# Fitting an antibody to 6-carboxy-5,6,7,8-tetrahydropterin synthase

How can antibody loops grip a surface that mixes histidines, opposite charges, hydrophobic side chains and polar backbone? Burying a polar group costs it its water, so a binder must supply new partners while also matching the shape. This site on bacterial 6-carboxy-5,6,7,8-tetrahydropterin synthase poses that problem.

Target sequence: MPIVKLNCIVTFAASHFLTKYKGKCENLHGHNYKLVITIEDTVKENGMAIDFKDIKQIAEDKVLKIVDHRHLNDIIDNPSAENLAVWVWDKLKNDLPLIKLTVFETEDYYCEYEGK

Starting antibody Fv: VH: QVQLVQSGGEVKKPGASVKVSCKASGYTFTDGMLSWVRQAPGQGLEWMGWITPSSGDTNYEQKFQGRVTMTTDTSTGTAYMELRSLTSDDTAVYYCARATLEKDDDGKLHQLDVWGQGTTVTVSS VL: DIQLTQSPDSLAVSLGERATINCKSSQSLLFKKFNQYFLAWYQQKPGQPPKLLIYWASNRASGVPDRFSGSGSGTDFTLTISSLQAEDVAVYYCQQSRTLLLTFGGGTKVDIK

Backbone model:
Amino acid sequence: MPIVKLNCIVTFAASHFLTKYKGKCENLHGHNYKLVITIEDTVKENGMAIDFKDIKQIAEDKVLKIVDHRHLNDIIDNPSAENLAVWVWDKLKNDLPLIKLTVFETEDYYCEYEGK
Amino acid sequence: QVQLVQSGGEVKKPGASVKVSCKASGYTFTDGMLSWVRQAPGQGLEWMGWITPSSGDTNYEQKFQGRVTMTTDTSTGTAYMELRSLTSDDTAVYYCARATLEKDDDGKLHQLDVWGQGTTVTVSS
Amino acid sequence: DIQLTQSPDSLAVSLGERATINCKSSQSLLFKKFNQYFLAWYQQKPGQPPKLLIYWASNRASGVPDRFSGSGSGTDFTLTISSLQAEDVAVYYCQQSRTLLLTFGGGTKVDIK
């Protein structure tokens, strides 16, 4: 059976400030984060892998309901894009066959995390 | 001294657009966030949205989605708010306001410590 | 969305007497990381922009007289003017920033009796 990579893109707005850079916090920044959830699955006899609606619903329930329109510092210690990626991985790893998470903090800056 | 100086008042007809400017001085413009807040005559304060000048990221209150655009010009330290498809309900004073910049490590988070003087927009037929 | 309800809508207080303004939030405003409440108070005099008085529920902003104090926790907050002065005639607003979708209370007008 063919193996495919499926990508689900979700977005949320949140703010953060990073702590302990040269003993100082940076100022509050708001961002529209983009999260690309990459999973690996087999194409079954019916011609389908896991339903995209199910991937999106799990991401909404396990991640977006917690972080959307929130100050990330209340949820994640020192919420860099890297730490956010690790946090999201931990929220989704038991529900999805994850192979990669990509977190865009801005359109030009992103972090990829593969669970290692 | 930290200041936010806004453009002058405007009179508009229904269906028109308005673009209000907010010139910042006395601090690093790309630090933190700015908000726009409006106040209709005799009414309370209504938050419209925020912008992060360093990235250009914005987020708008639901009722303004599709009608508002907030931008910045970092070379001049100026923020802009454009509101389209004006109605008489948009008659208000429009303020820009800065989220508090942290001097110490305790973070003040989204308290609006410096306000512009306000720009009166009157929408009349 | 977090709703803020201020009471009273207006009050008149004799010079030198105490004025008390309440703000109730539909949800807790606690920021757990710093054990602080995302509640601010603003003063707005006629024809002027709002001015920040109190942040994190109880901290006075720079240059704000000692007669202004904030208190409260969770969902219930109070602004107190311990001895009202003539220059304190204004409308007072509470504001939450527990979420990025900022909301203000409806305002409380304070006048001299």

HC and LC mark the heavy and light chains, each numbered sequentially. All structures and outcomes here are computed, with nothing measured in a laboratory. Each round is compared with the incumbent, the best design so far.

## Round 1

Q: What does HC S55I/HC L101M/LC L100F do?

A: It brings a large predicted loss. In the incumbent, LC L100 of CDR-L3 rests against target A14, S15 and H69, making a backbone hydrogen bond with H69. HC L101 touches target N27, while HC S55 is peripheral. Phenylalanine may crowd the LC L100 site, but the variant cannot be placed reliably.

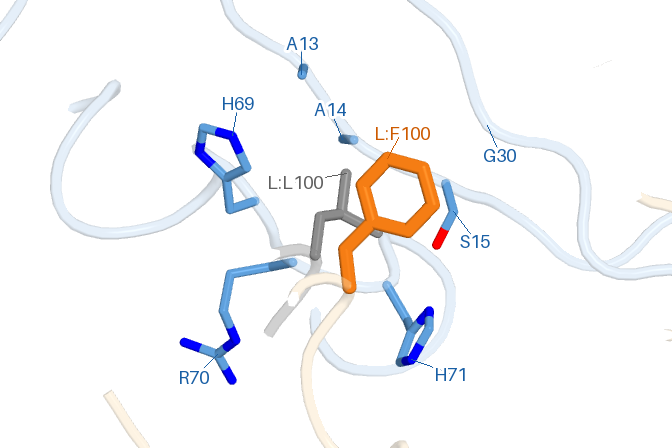
LC L100F near target A14, S15 and H69, with the old side chain gray, the new orange and target residues blue. In every panel, a dashed line is a polar contact in that particular model; the text counts only contacts that most of the models share.

## Round 2

Q: How does HC D57R/LC L100V fare?

A: It is predicted to bind far worse, with no dependable pose. HC D57 in CDR-H2 hydrogen-bonds to target H31, and arginine reverses its charge. Valine shortens the reach of LC L100. Either could be responsible.

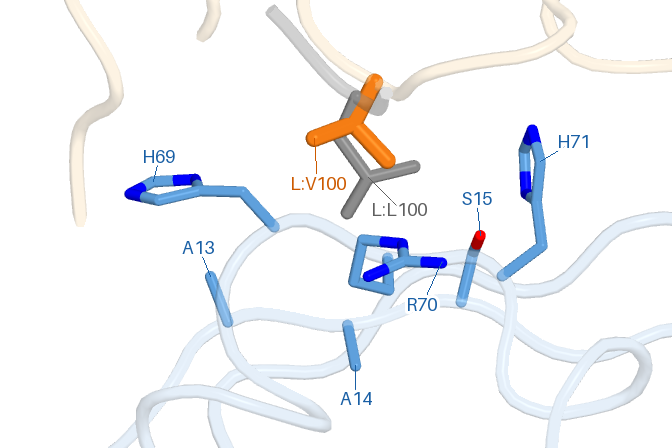
LC L100V near target A14, S15 and H69.

## Round 3

Q: What follows from HC D57T/HC E102R?

A: A large predicted loss follows, and the binding geometry becomes uncertain. HC E102 has no stable target contact, so suspicion falls on losing the HC D57 carboxylate beside target H31. Added positive charge could also matter.

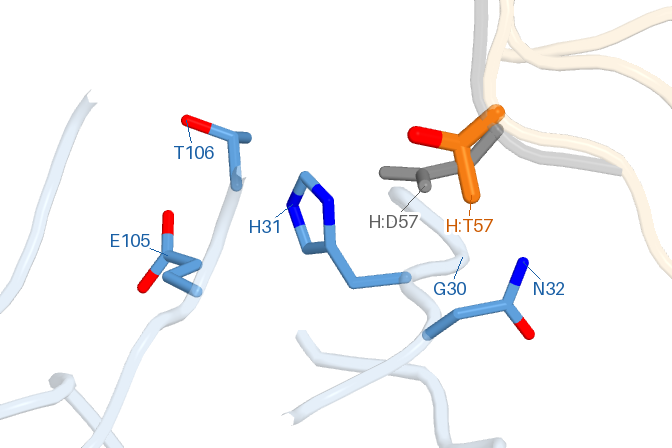
HC D57T near target G30, H31 and N32, with the designs superimposed.

## Round 4

Q: How does HC G32A/HC S54R/LC L100M compare?

A: It is a much poorer predicted binder. HC G32 and HC S54 both graze target H29, so larger residues might crowd it. Methionine keeps LC position 100 hydrophobic but lacks leucine's branch. Without a trustworthy pose, these explanations remain guesses.

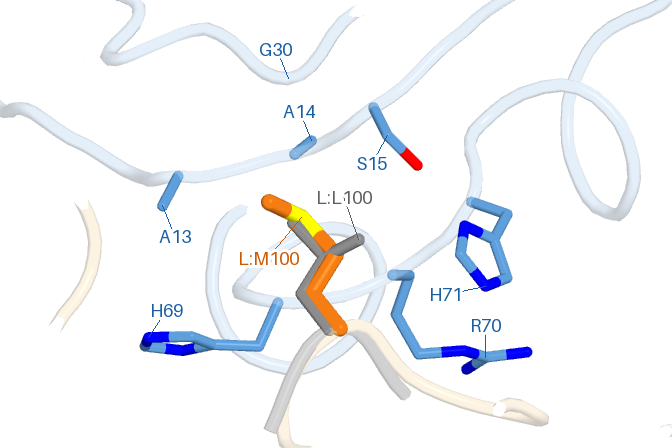
LC L100M near target A14, S15 and H69.

## Round 5

Q: What happens with LC F31G/LC L100G/LC L101N?

A: The predicted loss is large, and no convincing complex emerges. LC F31 lies against target N73 and D74, and both leucines touch target H69. Removing so much nonpolar surface probably undermines the light chain's hold.

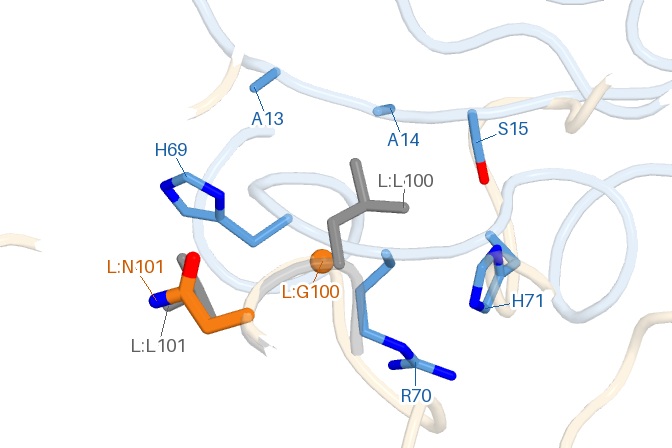
LC L100G/LC L101N near target S15 and H69, with the designs superimposed.

## Round 6

Q: What does HC T58H/LC S97G change?

A: It yields a predicted gain and becomes the incumbent. Before and after, HC position 58 hydrogen-bonds to target N32 and LC position 97 to target H71. Both use their backbones, which tolerate the new side chains, but these unchanged contacts do not explain the gain.

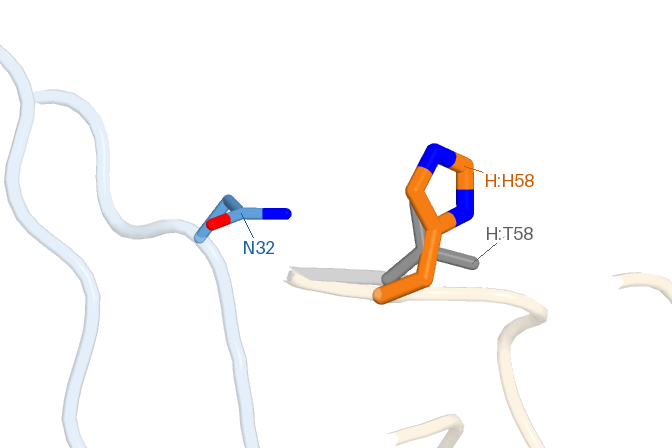
HC T58H beside target N32.

## Round 7

Q: Where does HC W50Q/LC T99H/LC L100Q lead?

A: This variant is predicted to bind much worse and has no reliable placement. HC W50 covers target G30 and H31, while LC T99 only skirts target H69, R70 and H71. Replacing both tryptophan and leucine with polar glutamine plausibly sacrifices two packing surfaces.

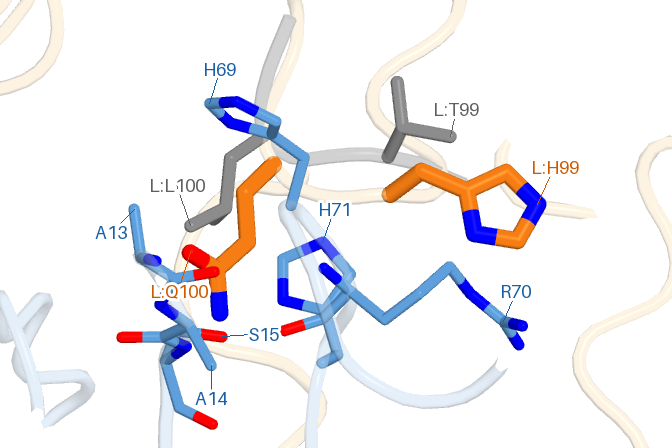
LC L100Q/LC T99H near target H69, R70 and H71, with the designs superimposed.

## Round 8

Q: What is the effect of HC A99M/HC K103R/LC R98L?

A: The result is a better predicted binder, and all three mutations carry forward. LC R98 sat near target R70, so neutral leucine probably relieves repulsion while making little contact itself. HC R103 reaches target F17, whereas lysine had no lasting partner. HC position 99 still only brushes target L28. Individual contributions cannot be separated.

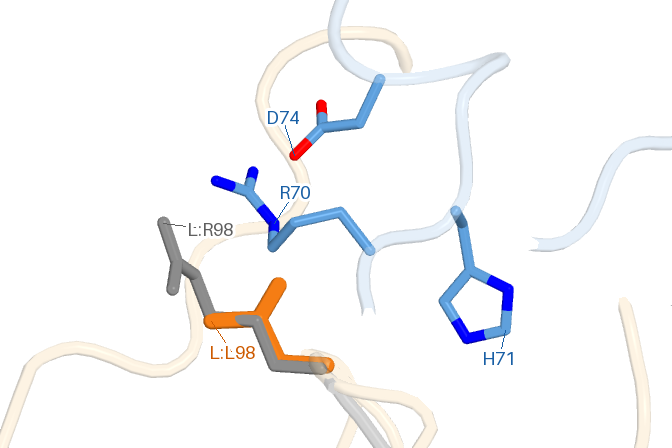
LC R98L near target R70, H71 and D74.

## Round 9

Q: How does HC L101N/HC L112K/LC L30F perform?

A: It is predicted to bind better and takes over as incumbent. In CDR-H3, HC L101 packed against target F17 and L28. Asparagine instead hydrogen-bonds to the backbone of target E26, while its own backbone bonds to E26 and N27. A small polar residue seems suited to this stretch, although HC K112 (no stable contact) and LC F30 (grazing target D74) may contribute indirectly.

Elsewhere, HC D31 gains a salt bridge to target K20, and HC G32 and HC D57 gain hydrogen bonds to target H29 and N32, respectively. LC K33 loses its salt bridge to target D77.

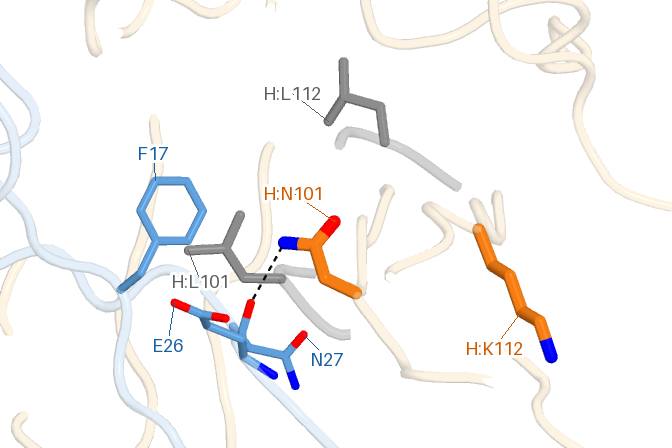
HC L101N/HC L112K with target F17, E26 and N27, the two designs superimposed.

## Round 10

Q: What comes of HC G32L/LC L98Y/LC T99N?

A: A predicted loss results. HC L32 packs against target N27 but lacks glycine's backbone bond to target H29, and HC D31 loses its hold on N27, suggesting crowding. LC Y98 engages target R70 in place of the backbone bond to target H71 that leucine makes in this incumbent. LC position 99 stays peripheral.

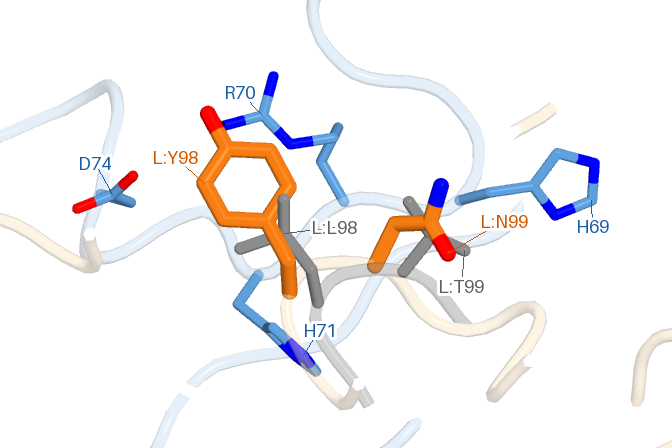
LC L98Y/LC T99N near target H69, R70 and H71.

## Round 11

Q: How does HC G32Y/HC D57N/LC F31Y turn out?

A: It is a far poorer predicted binder, with an unresolved pose. Tyrosine may not fit where HC G32 bonds to target H29. The other changes look milder: neutralizing HC D57 beside target H31 and N32, and adding a hydroxyl where LC F31 meets target F17, H71 and D74. Neither can be ruled out.

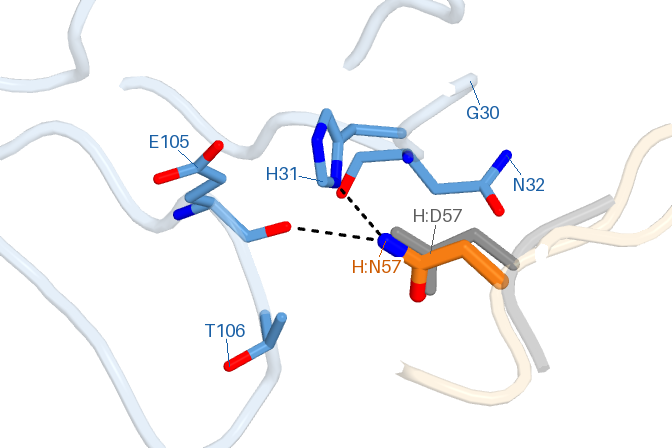
HC D57N near target G30, H31 and N32.

## Round 12

Q: What does HC M33F/HC R103Y/LC L98Y produce?

A: It produces a predicted loss. HC R103 hydrogen-bonds to the backbones of target G23 and K24 and forms a salt bridge with target E26; uncharged tyrosine keeps none of this. HC M33 spans target L28, H29 and G30, whereas phenylalanine retains only L28. LC Y98 again trades target H71 for R70.

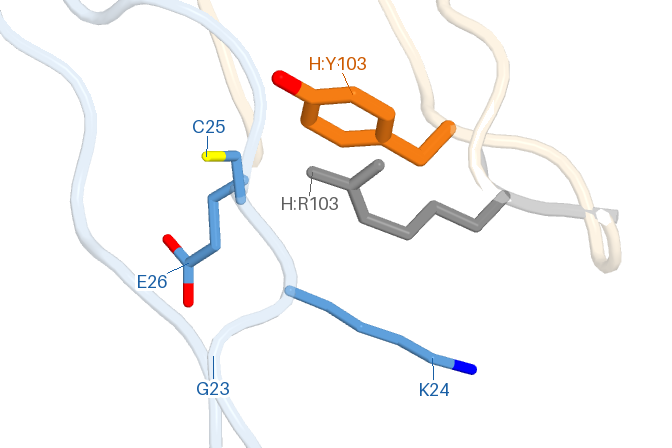
HC R103Y near target G23, K24 and E26.

## Round 13

Q: How does HC M33L/HC E102I/HC R103D measure up?

A: It is predicted to bind worse. HC I102 gains contacts with target F17 and E26 that glutamate lacked, but HC N101 loses its hydrogen bonds. HC D103 gives up arginine's network and may repel target E26. HC L33 gains a backbone bond to target L28 yet no longer packs on H29 or G30. The new contacts apparently fail to compensate.

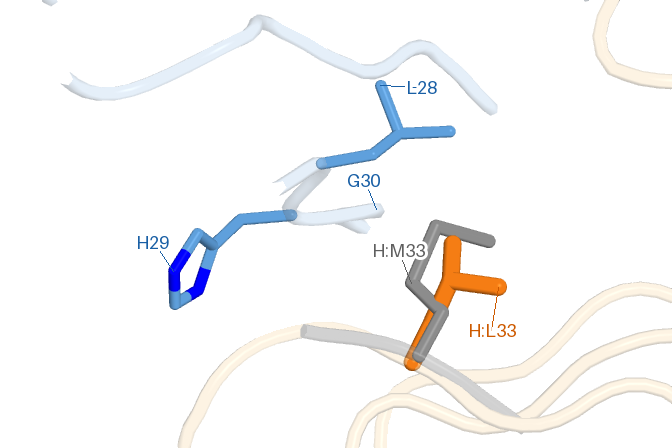
HC M33L beside target L28, H29 and G30.

## Round 14

Q: What happens with HC D31L/HC M33V?

A: The predicted loss is large, leaving no credible pose. Leucine cannot reproduce HC D31's salt bridge to target K20 or its side-chain hydrogen bonding near target N27. Valine is probably too short to span target L28 through G30. Both changes may loosen CDR-H1.

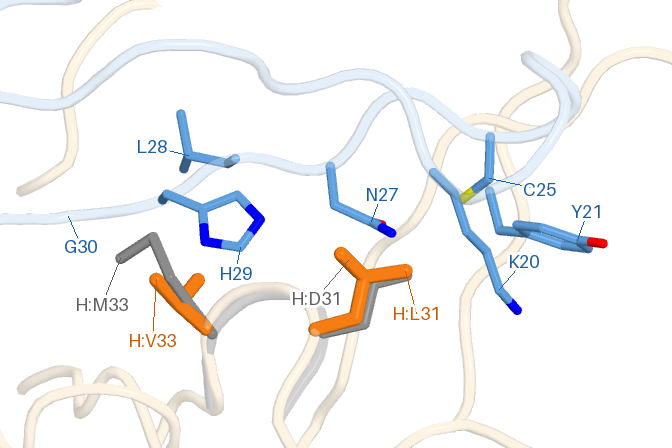
HC D31L/HC M33V near target K20, N27, L28 and H29.

## Round 15

Q: What is the outcome of HC T30Y/HC D57R?

A: The pair gives a poorer predicted binder. HC R57 packs against target H31 and T106 but loses aspartate's bond to the target N32 backbone. HC position 30 remains marginal, while neighbouring HC D31 loses its bridge to target K20. Either lost polar contact could account for the decline.

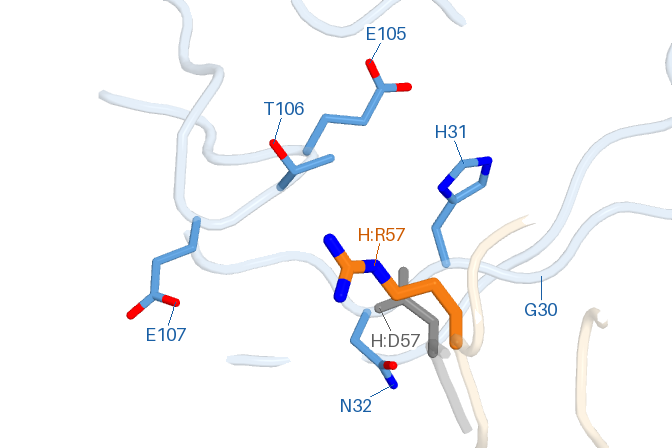
HC D57R near target H31, N32 and T106.

## Round 16

Q: How does HC T28M/HC D57L/LC F34V fare?

A: It is predicted to bind worse. HC L57 packs against target G30, H31 and N32 without aspartate's hydrogen bond, and HC W50 loses its packing. LC V34 no longer reaches target F17 and E26 as phenylalanine did. HC position 28 still only grazes target Y21. New hydrogen bonds from HC S54 and HC S55 seemingly cannot offset these losses and the broken bridge between HC D31 and target K20.

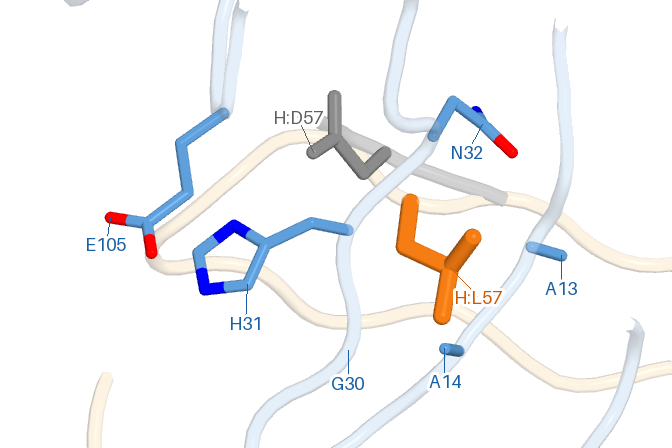
HC D57L near target G30, H31 and N32.

## What this target wants

The best design is that of round 9, carrying HC T58H/HC A99M/HC L101N/HC K103R/HC L112K/LC L30F/LC S97G/LC R98L. It is predicted to bind far better than the start, with moderate confidence in the modelled interface.

Final sequence: VH: QVQLVQSGGEVKKPGASVKVSCKASGYTFTDGMLSWVRQAPGQGLEWMGWITPSSGDHNYEQKFQGRVTMTTDTSTGTAYMELRSLTSDDTAVYYCARMTNERDDDGKLHQKDVWGQGTTVTVSS VL: DIQLTQSPDSLAVSLGERATINCKSSQSLFFKKFNQYFLAWYQQKPGQPPKLLIYWASNRASGVPDRFSGSGSGTDFTLTISSLQAEDVAVYYCQQGLTLLLTFGGGTKVDIK

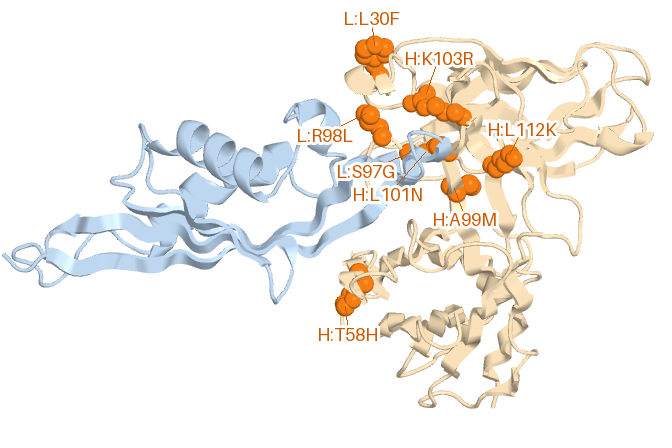
The final complex, with the target pale blue, the binder pale orange and side chains that differ from the start as orange spheres.

Because mutations came in groups, the preferences at each position are inferences. The predictions favor hydrophobic packing from LC L100 and LC L101 at target H69, aromatic LC F31, LC F34 and LC F38 around target F17, and HC M33 and HC W50 along target L28 to H31.

They also favor matched polar partners: HC D31 for target K20, HC D57 beside target H31 and N32, HC N101 for the target E26 backbone, and HC R103 for that glutamate's charge. HC position 32 appears best left as glycine.

The predictions discourage positive charge at LC position 98 beside target R70, and trading these polar contacts for extra packing. Every variant that replaced LC L100, HC M33, HC G32 or HC D57 was a poorer predicted binder.